The starting design was an antibody Fv modelled against a Roadblock/LAMTOR2 domain-containing protein from a hydrothermal vent metagenome.

Target sequence: MVDISLFDEIAKVNGYMGAVLSDYTGEVLVSDTGKIKKLDETSMHFNETFRTLHELTDSLGLGHMHTMDVKADNATVIMACSGMDARVHLHAFVIMSKNGSHALAKIALDNIITKSMKELSA

Starting design: VH: EVKLVESGGGLVQPGGSLKLSCAASGITFDRYVMSWVRQTPEKRLEWVAYILARGNYDYYPDTVKGRFTISRDNAKNSLYLQMSSLRSEDTAMYYCARASKPMIARSAFGVWGAGTTVTVSS VL: DIQMTQSPSSLSASLGGKVTITCKASQDIDDRLAWYQHKPGKGPRLLIQYADELLPDIPSRFTGSGSGRDYSFSISNLEPEDIAIYYCLQYYKGFTFGGGTQLEIK

Predicted starting complex, target first:
Amino acid sequence: MVDISLFDEIAKVNGYMGAVLSDYTGEVLVSDTGKIKKLDETSMHFNETFRTLHELTDSLGLGHMHTMDVKADNATVIMACSGMDARVHLHAFVIMSKNGSHALAKIALDNIITKSMKELSA
Amino acid sequence: EVKLVESGGGLVQPGGSLKLSCAASGITFDRYVMSWVRQTPEKRLEWVAYILARGNYDYYPDTVKGRFTISRDNAKNSLYLQMSSLRSEDTAMYYCARASKPMIARSAFGVWGAGTTVTVSS
Amino acid sequence: DIQMTQSPSSLSASLGGKVTITCKASQDIDDRLAWYQHKPGKGPRLLIQYADELLPDIPSRFTGSGSGRDYSFSISNLEPEDIAIYYCLQYYKGFTFGGGTQLEIK
Repeated sequence: MVDISLFDEIAKVNGYMGAVLSDYTGEVLVSDTGKIKKLDETSMHFNETFRTLHELTDSLGLGHMHTMDVKADNATVIMACSGMDARVHLHAFVIMSKNGSHALAKIALDNIITKSMKELSA
Repeated sequence: EVKLVESGGGLVQPGGSLKLSCAASGITFDRYVMSWVRQTPEKRLEWVAYILARGNYDYYPDTVKGRFTISRDNAKNSLYLQMSSLRSEDTAMYYCARASKPMIARSAFGVWGAGTTVTVSS
Repeated sequence: DIQMTQSPSSLSASLGGKVTITCKASQDIDDRLAWYQHKPGKGPRLLIQYADELLPDIPSRFTGSGSGRDYSFSISNLEPEDIAIYYCLQYYKGFTFGGGTQLEIK
């Protein structure tokens, strides 16, 4: 069973504001809302956007989209999905402050997805 | 006004089996995590199981893991709890509950039925 | 496992008065705390989630507060219909209810 401890390492990254793990339908499996109250309730809209772009990149022949960055004035949303076939399809995102360690956050986010796929496949 | 109706409770012997049902009407079912929660004779409330909106993941506390199975049929707006290897400490009022937020694995238990009584006695 | 310690186990108060119930978690639960009212013959009723967020149709005389490990629930202007058992619930990691508080009105 996946739980909040999945986020222990990403929560240590400088600039971390919160994170969500969901399945491909947008059902939230685990969330740490951190400084963003109700992040889990609004995460479904990020998932819908990510899926729409998935469909666009597929339809344009660009291949499957794996990651997306959304930069706003005060924060960056980094989204990723599992690159695995249909057995376990996960989406995750982290919200990072503008001046945070975005590269470390991306690595930590990918590790969360990998660990989650292993636990949910078992 | 009753939105969730549990049924299937009764008297069983230790080691026996029983299947509980919950029918939803007048509320949205298929976008919500569903749960079973029980109240013991000592008036303590205990979570028993929950199942994600698509029915693809189900979770249990250690006290019932391996003995109880939660399932759902979204076409029938129905939730089930298959109980086996019943013990006297499983004696309780069993409630069906719908999560307070759609598409979130961990939110409060929002809408509840009136319960069905299970008595495990020799 | 997260333990929830709810106090007191019973309360008696006058109509129109105010009562306060507390729950202490064994670890920080990040405001993932709900309050329930339970009357005989009915299912529990969710009053408050996220520590302080009232559900629709819940009167404002019910309030919740707290953070971290320490949470409080208050009822002001007590009415006869408030006679019930009240429970807290943590939903941060798994689900754990407090032991309950029986409210009587004299």

Binder residues carry H: or L: for the heavy or light chain, target residues have no prefix, and numbering is sequential along each chain. Every structure and outcome here was computed, and none was confirmed by experiment.

CDR-H3 lay along a target strand, where H:M103 and H:A105 made backbone-to-backbone hydrogen bonds with V28. Between them, H:I104 rested against V28, D40 and E41, while H:K101 formed a salt bridge with E41. In CDR-H2, H:R54 paired with D23, H:L52 met E27, and tyrosines reached M1 and L120. The light chain added mostly polar contacts, along with L:Y92 against I4. Each variant was built on the best design so far, the incumbent, and compared with it.

Think of the first variant, L:Y92→F in CDR-L3, as a predicted downgrade to binding. The tyrosine had leaned on I4, and phenylalanine kept the ring, yet the complex could no longer be placed reliably. The hydroxyl may have mattered, though the contacts did not show how.

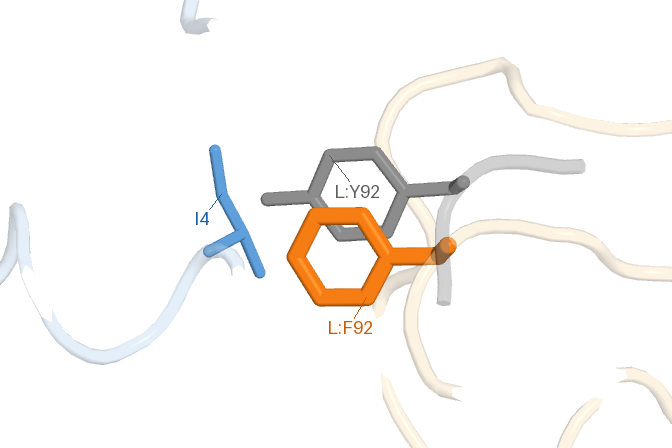
L:Y92→F beside I4, with the old side chain gray, the new one orange and target residues blue. Here and below, any dashes link polar atoms that lie close in one sampled model; the text follows the consensus of the predictions, so the two can differ.

The prediction for H:A105→V was much weaker binding. Alanine had fitted against L29 while its backbone bonded to V28, and with valine no dependable arrangement emerged. A branched side chain may have been too bulky where the backbones came so close.

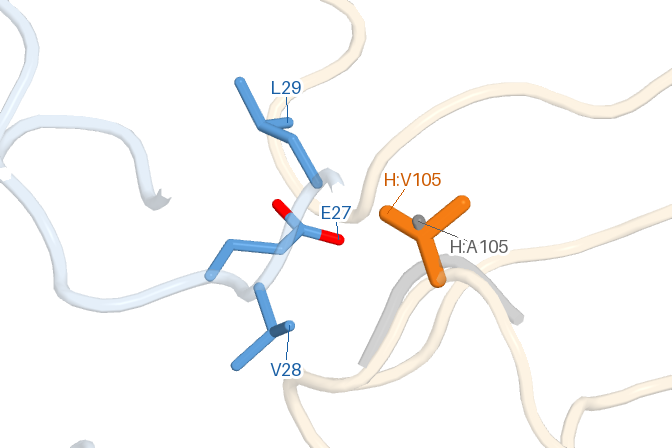
H:A105→V with target residues E27, V28 and L29.

Relative to the incumbent, H:L52→S was predicted to bind worse. Leucine had lain against E27, whereas the serine variant's placement was uncertain. Glutamate has a nonpolar stem beneath its charge, which a small polar residue would plausibly cover less well.

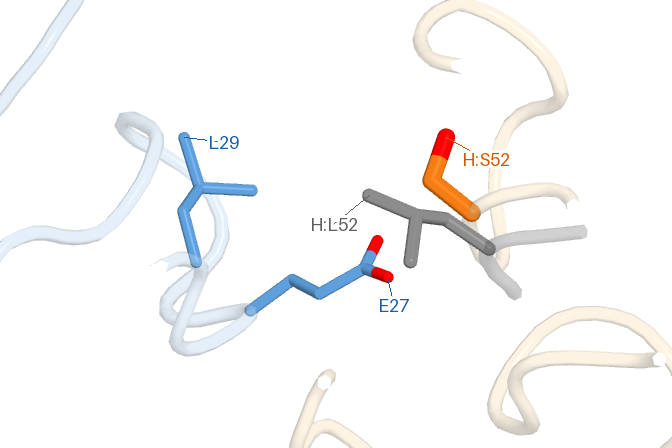
H:L52→S near target residues E27 and L29.

With H:R106→G in CDR-H3, predicted binding improved, and this variant became the incumbent. Arginine had only grazed M1, V2, D3 and L29, and glycine made no lasting contact. Elsewhere, L:K93 gained packing against D3, while the salt bridges from L:D52 to K37 and L:E53 to K38 disappeared. Shedding a large, poorly engaged side chain may have let the loops settle better.

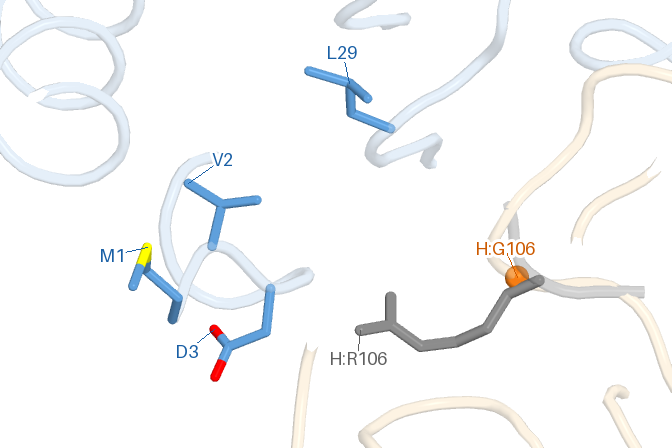
H:R106→G with target residues M1, V2, D3 and L29.

Computed binding, given H:M103→R, stayed about level, and the incumbent was retained. Arginine preserved the packing against E27 and M44 and the backbone bond to V28, adding a hydrogen bond to the backbone of T25. Its long stem apparently stood in for methionine, but the extra bond brought no clear benefit.

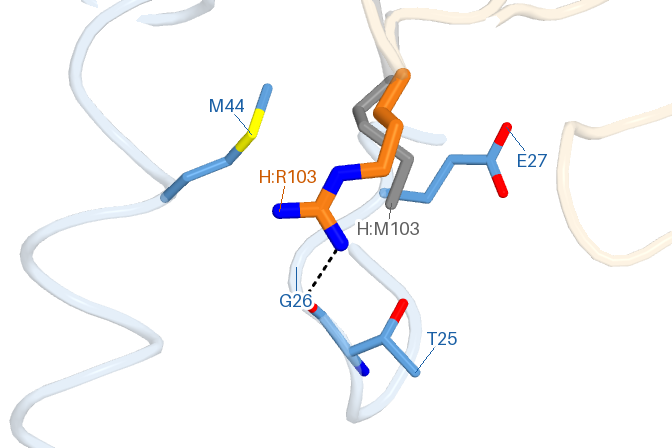
H:M103→R among target residues T25, E27 and M44.

L:K93→H in CDR-L3 left the Fv a far weaker predicted binder. Lysine had touched D3 and I4 and formed a salt bridge with D3; histidine gave no trustworthy model of the complex. Shorter and mostly uncharged, it may have been a poor replacement for lysine's flexible reach.

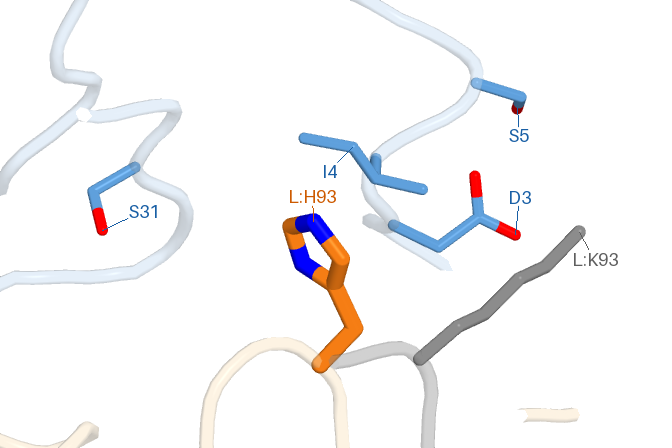
L:K93→H near target residues D3, I4 and S5.

H:V33→H in CDR-H1 counted as a large downgrade to modelled binding. Valine had just brushed E27, and histidine only brushed E27 and V28, but the binder shifted on the target. H:R54 lost its D23 salt bridge and Y24 packing while gaining contacts with T25 and E27, and H:K101 stopped packing against E41. The larger ring probably disturbed its neighbours, so even a marginal contact position can matter.

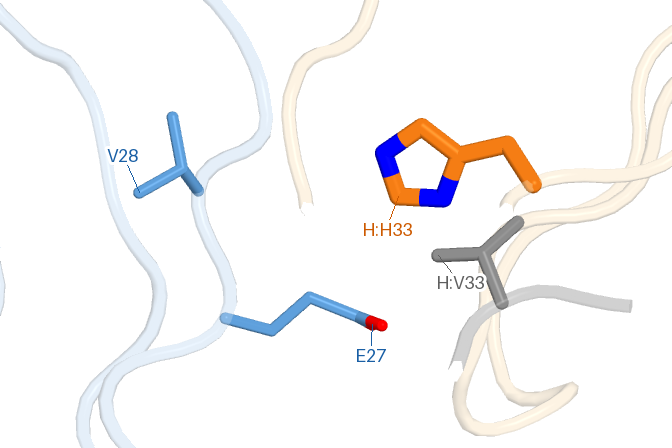
H:V33→H beside target residues E27 and V28.

The expectation for H:L52→M together with L:G94→Q was stronger binding, and both entered the incumbent. Methionine kept the E27 contact and also reached L29, as H:Y57 now did. Glutamine settled against M1, where glycine had held no stable contact. Fuller coverage of these nonpolar target residues could explain the gain, but neither substitution was tested alone.

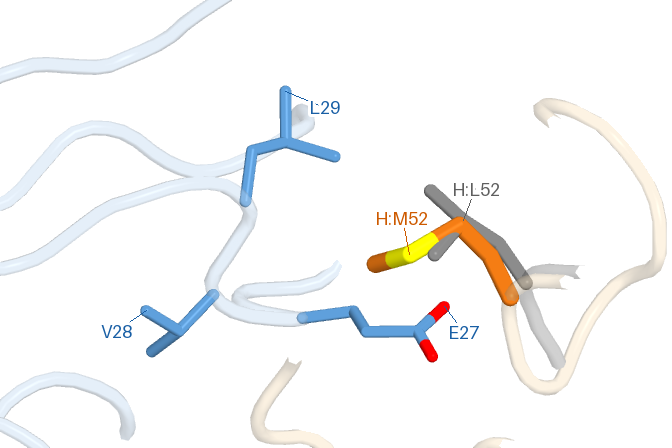
H:L52→M with target residues E27, V28 and L29.

Against the new incumbent, H:A105→F with L:R32→W was expected to bind far worse. Phenylalanine spread over M1, V2, D3, L29 and V30 but gave up the backbone bond to V28. In CDR-L1, tryptophan met I4 in place of arginine's hydrogen bond and packing with T33. The binder moved, and although H:R54 gained hydrogen bonds, H:N56 let go of D23 and H:K101 of E41. Broader packing apparently could not make up for the displaced polar contacts.

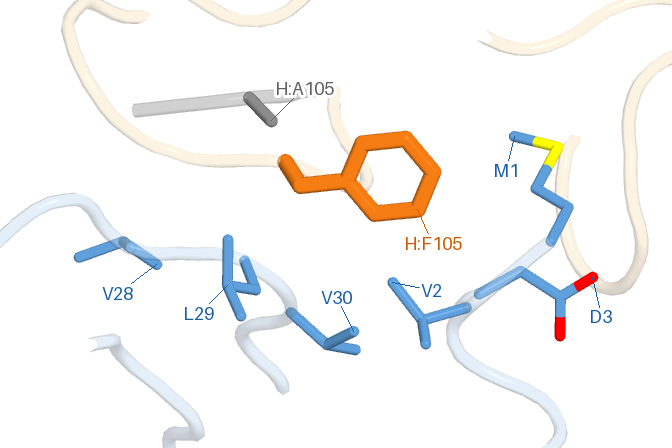
H:A105→F among target residues M1, V2, D3, V28, L29 and V30.

For H:Y59→D in CDR-H2, computed binding worsened sharply. The ring had rested on M1, which aspartate scarcely reached, and a new hydrogen bond from L:Y50 to D40 did not compensate. A short, charged side chain likely suited this nonpolar patch poorly.

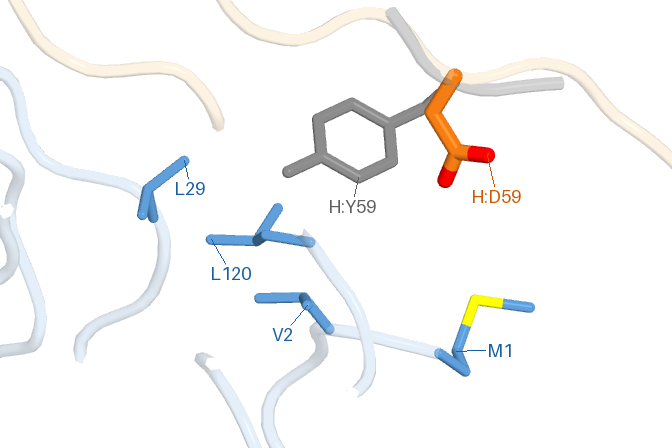
H:Y59→D near target residues M1, V2, L29 and L120.

Predicted binding, given L:R32→L and L:Y92→S, dropped steeply. The original residues had held T33 and I4 respectively, and the variant could not be positioned with confidence. Leucine lacked arginine's hydrogen-bonding group and serine lacked tyrosine's ring, so either loss, or both, could have been responsible.

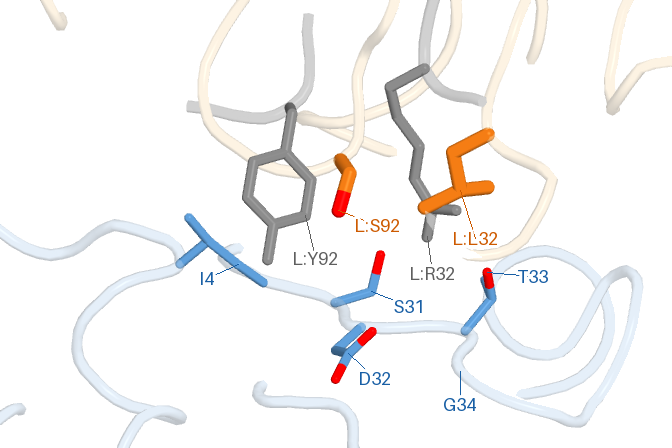
L:R32→L and L:Y92→S with target residues I4, S31, D32 and T33.

H:Y59→M with L:D30→L left the design a weaker binder in the prediction. Methionine lay against V2 where tyrosine had met M1. Leucine removed a negative charge from CDR-L1 near D32, but made only glancing contact with D32 and G34. Relieving repulsion should help in principle, so any benefit was presumably outweighed, though the two effects could not be separated.

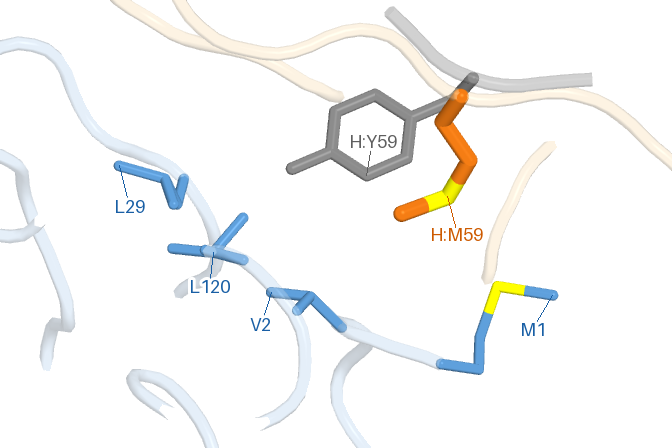
H:Y59→M near target residues M1, V2, L29 and L120.

Think of L:K93→H, tried again on the current incumbent, as a large predicted downgrade. Lysine had packed against D3 and I4, whereas histidine packed and hydrogen-bonded with D3 and S5. H:Y59 gained contact with L120, and L:R32 lost its hydrogen bond to T33. Histidine's new bonds seemed no substitute for lysine's charge or its reach to I4.

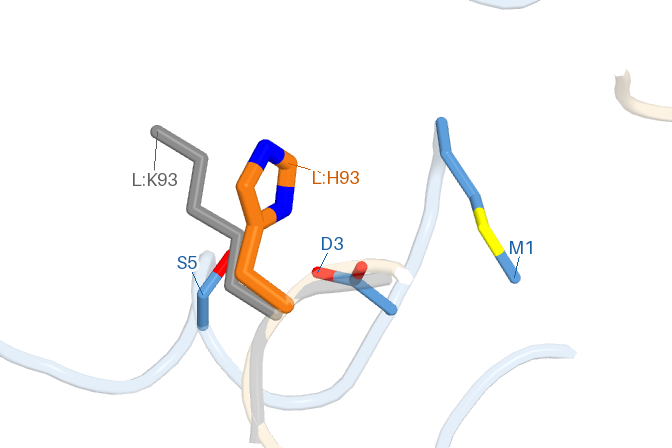
L:K93→H with target residues M1, D3 and S5, the old binder superimposed on the new pose.

The forecast for H:M103→F was stronger binding, and the substitution was carried forward. Phenylalanine kept the same packing partners, E27 and M44, and the same backbone bond to V28, so the contacts alone did not explain the gain. A rigid, flat ring may have filled the site better than flexible methionine or arginine.

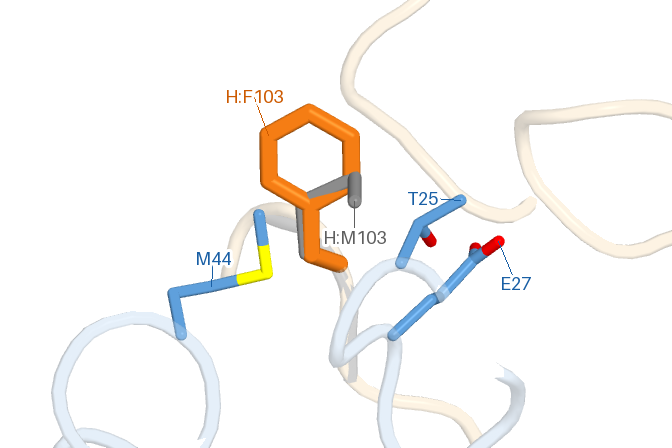
H:M103→F among target residues T25, E27 and M44.

Relative to that incumbent, H:A105→G with H:G106→Q was predicted to bind far worse. Glycine kept the backbone bond to V28 but lost the packing against L29, and glutamine, like its predecessor, found no consistent partner. The missing methyl group or altered loop flexibility could have contributed, but the pair left the cause unresolved.

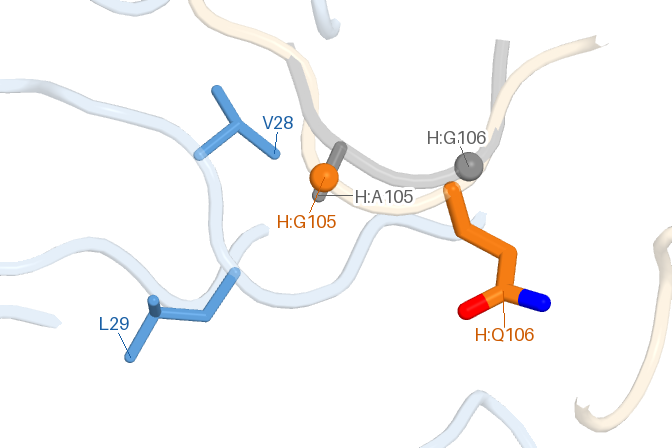
H:A105→G and H:G106→Q beside target residues V28 and L29.

With H:R54→K, modelled binding roughly held, and the incumbent stayed. Lysine kept the D23 salt bridge and T25 packing, adding a salt bridge to E27 and a hydrogen bond to T25. Either long, positive side chain seemed to satisfy this acidic patch.

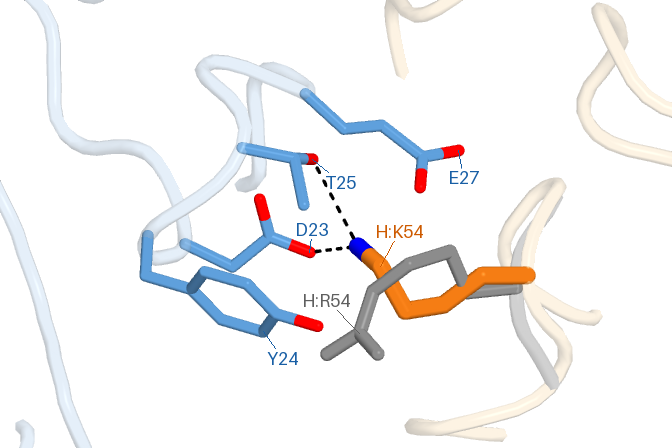
H:R54→K with target residues D23, Y24, T25 and E27.

Expected binding, given H:R54→K together with H:G106→Q, dropped. Lysine made the same contacts as it had alone. Glutamine hydrogen-bonded to S31, including its backbone, while H:A105 lost its packing against L29. Since the lysine alone had been about neutral, glutamine was the likelier cause, perhaps by drawing the loop away from L29.

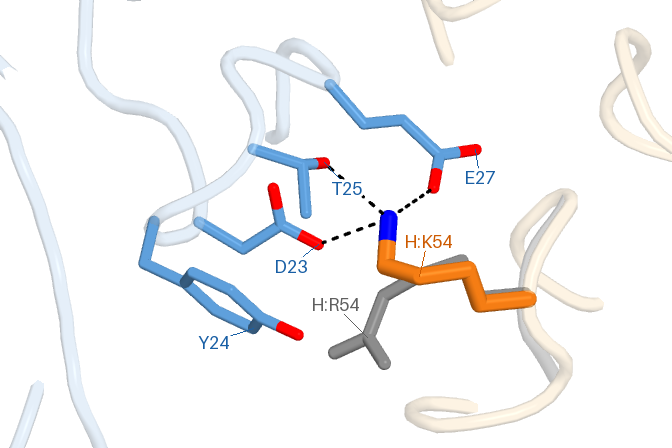
H:R54→K in the paired variant, with target residues D23, Y24, T25 and E27.

The best design overall carried H:L52→M, H:M103→F, H:R106→G and L:G94→Q. It was predicted to bind far better than the start, with a confidently modelled interface.

Final design: VH: EVKLVESGGGLVQPGGSLKLSCAASGITFDRYVMSWVRQTPEKRLEWVAYIMARGNYDYYPDTVKGRFTISRDNAKNSLYLQMSSLRSEDTAMYYCARASKPFIAGSAFGVWGAGTTVTVSS VL: DIQMTQSPSSLSASLGGKVTITCKASQDIDDRLAWYQHKPGKGPRLLIQYADELLPDIPSRFTGSGSGRDYSFSISNLEPEDIAIYYCLQYYKQFTFGGGTQLEIK

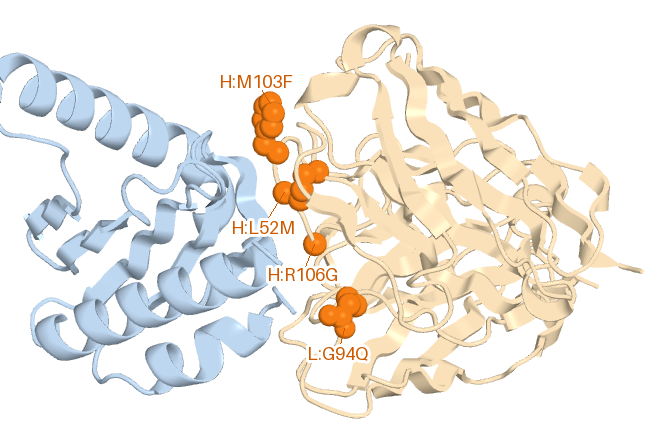
The whole final complex, with the target pale blue, the binder pale orange and side chains that differ from the start as orange spheres.

Against this target, the predictions favored a CDR-H3 backbone bonded to V28, with phenylalanine at H:103 against E27 and M44, alanine at H:105 against L29, and glycine at H:106. H:I104 and H:K101 held the neighbouring helix at E41, though neither was varied. In CDR-H2, they favored a long nonpolar residue at H:52, a positive one at H:54 facing D23, and tyrosine at H:59 near the target's N-terminus. In the light chain, tyrosine at L:92 and lysine at L:93 suited the D3 and I4 region, while support for arginine at L:32 and glutamine at L:94 came only from paired substitutions.

The predictions argued against added bulk at H:33, H:105 or H:106, small polar replacements at H:52 or H:59, and histidine at L:93. Extra hydrogen bonds were a poor guide to improvement, and the favored designs kept the backbone pairing with V28 and the close packing around L29 and M44.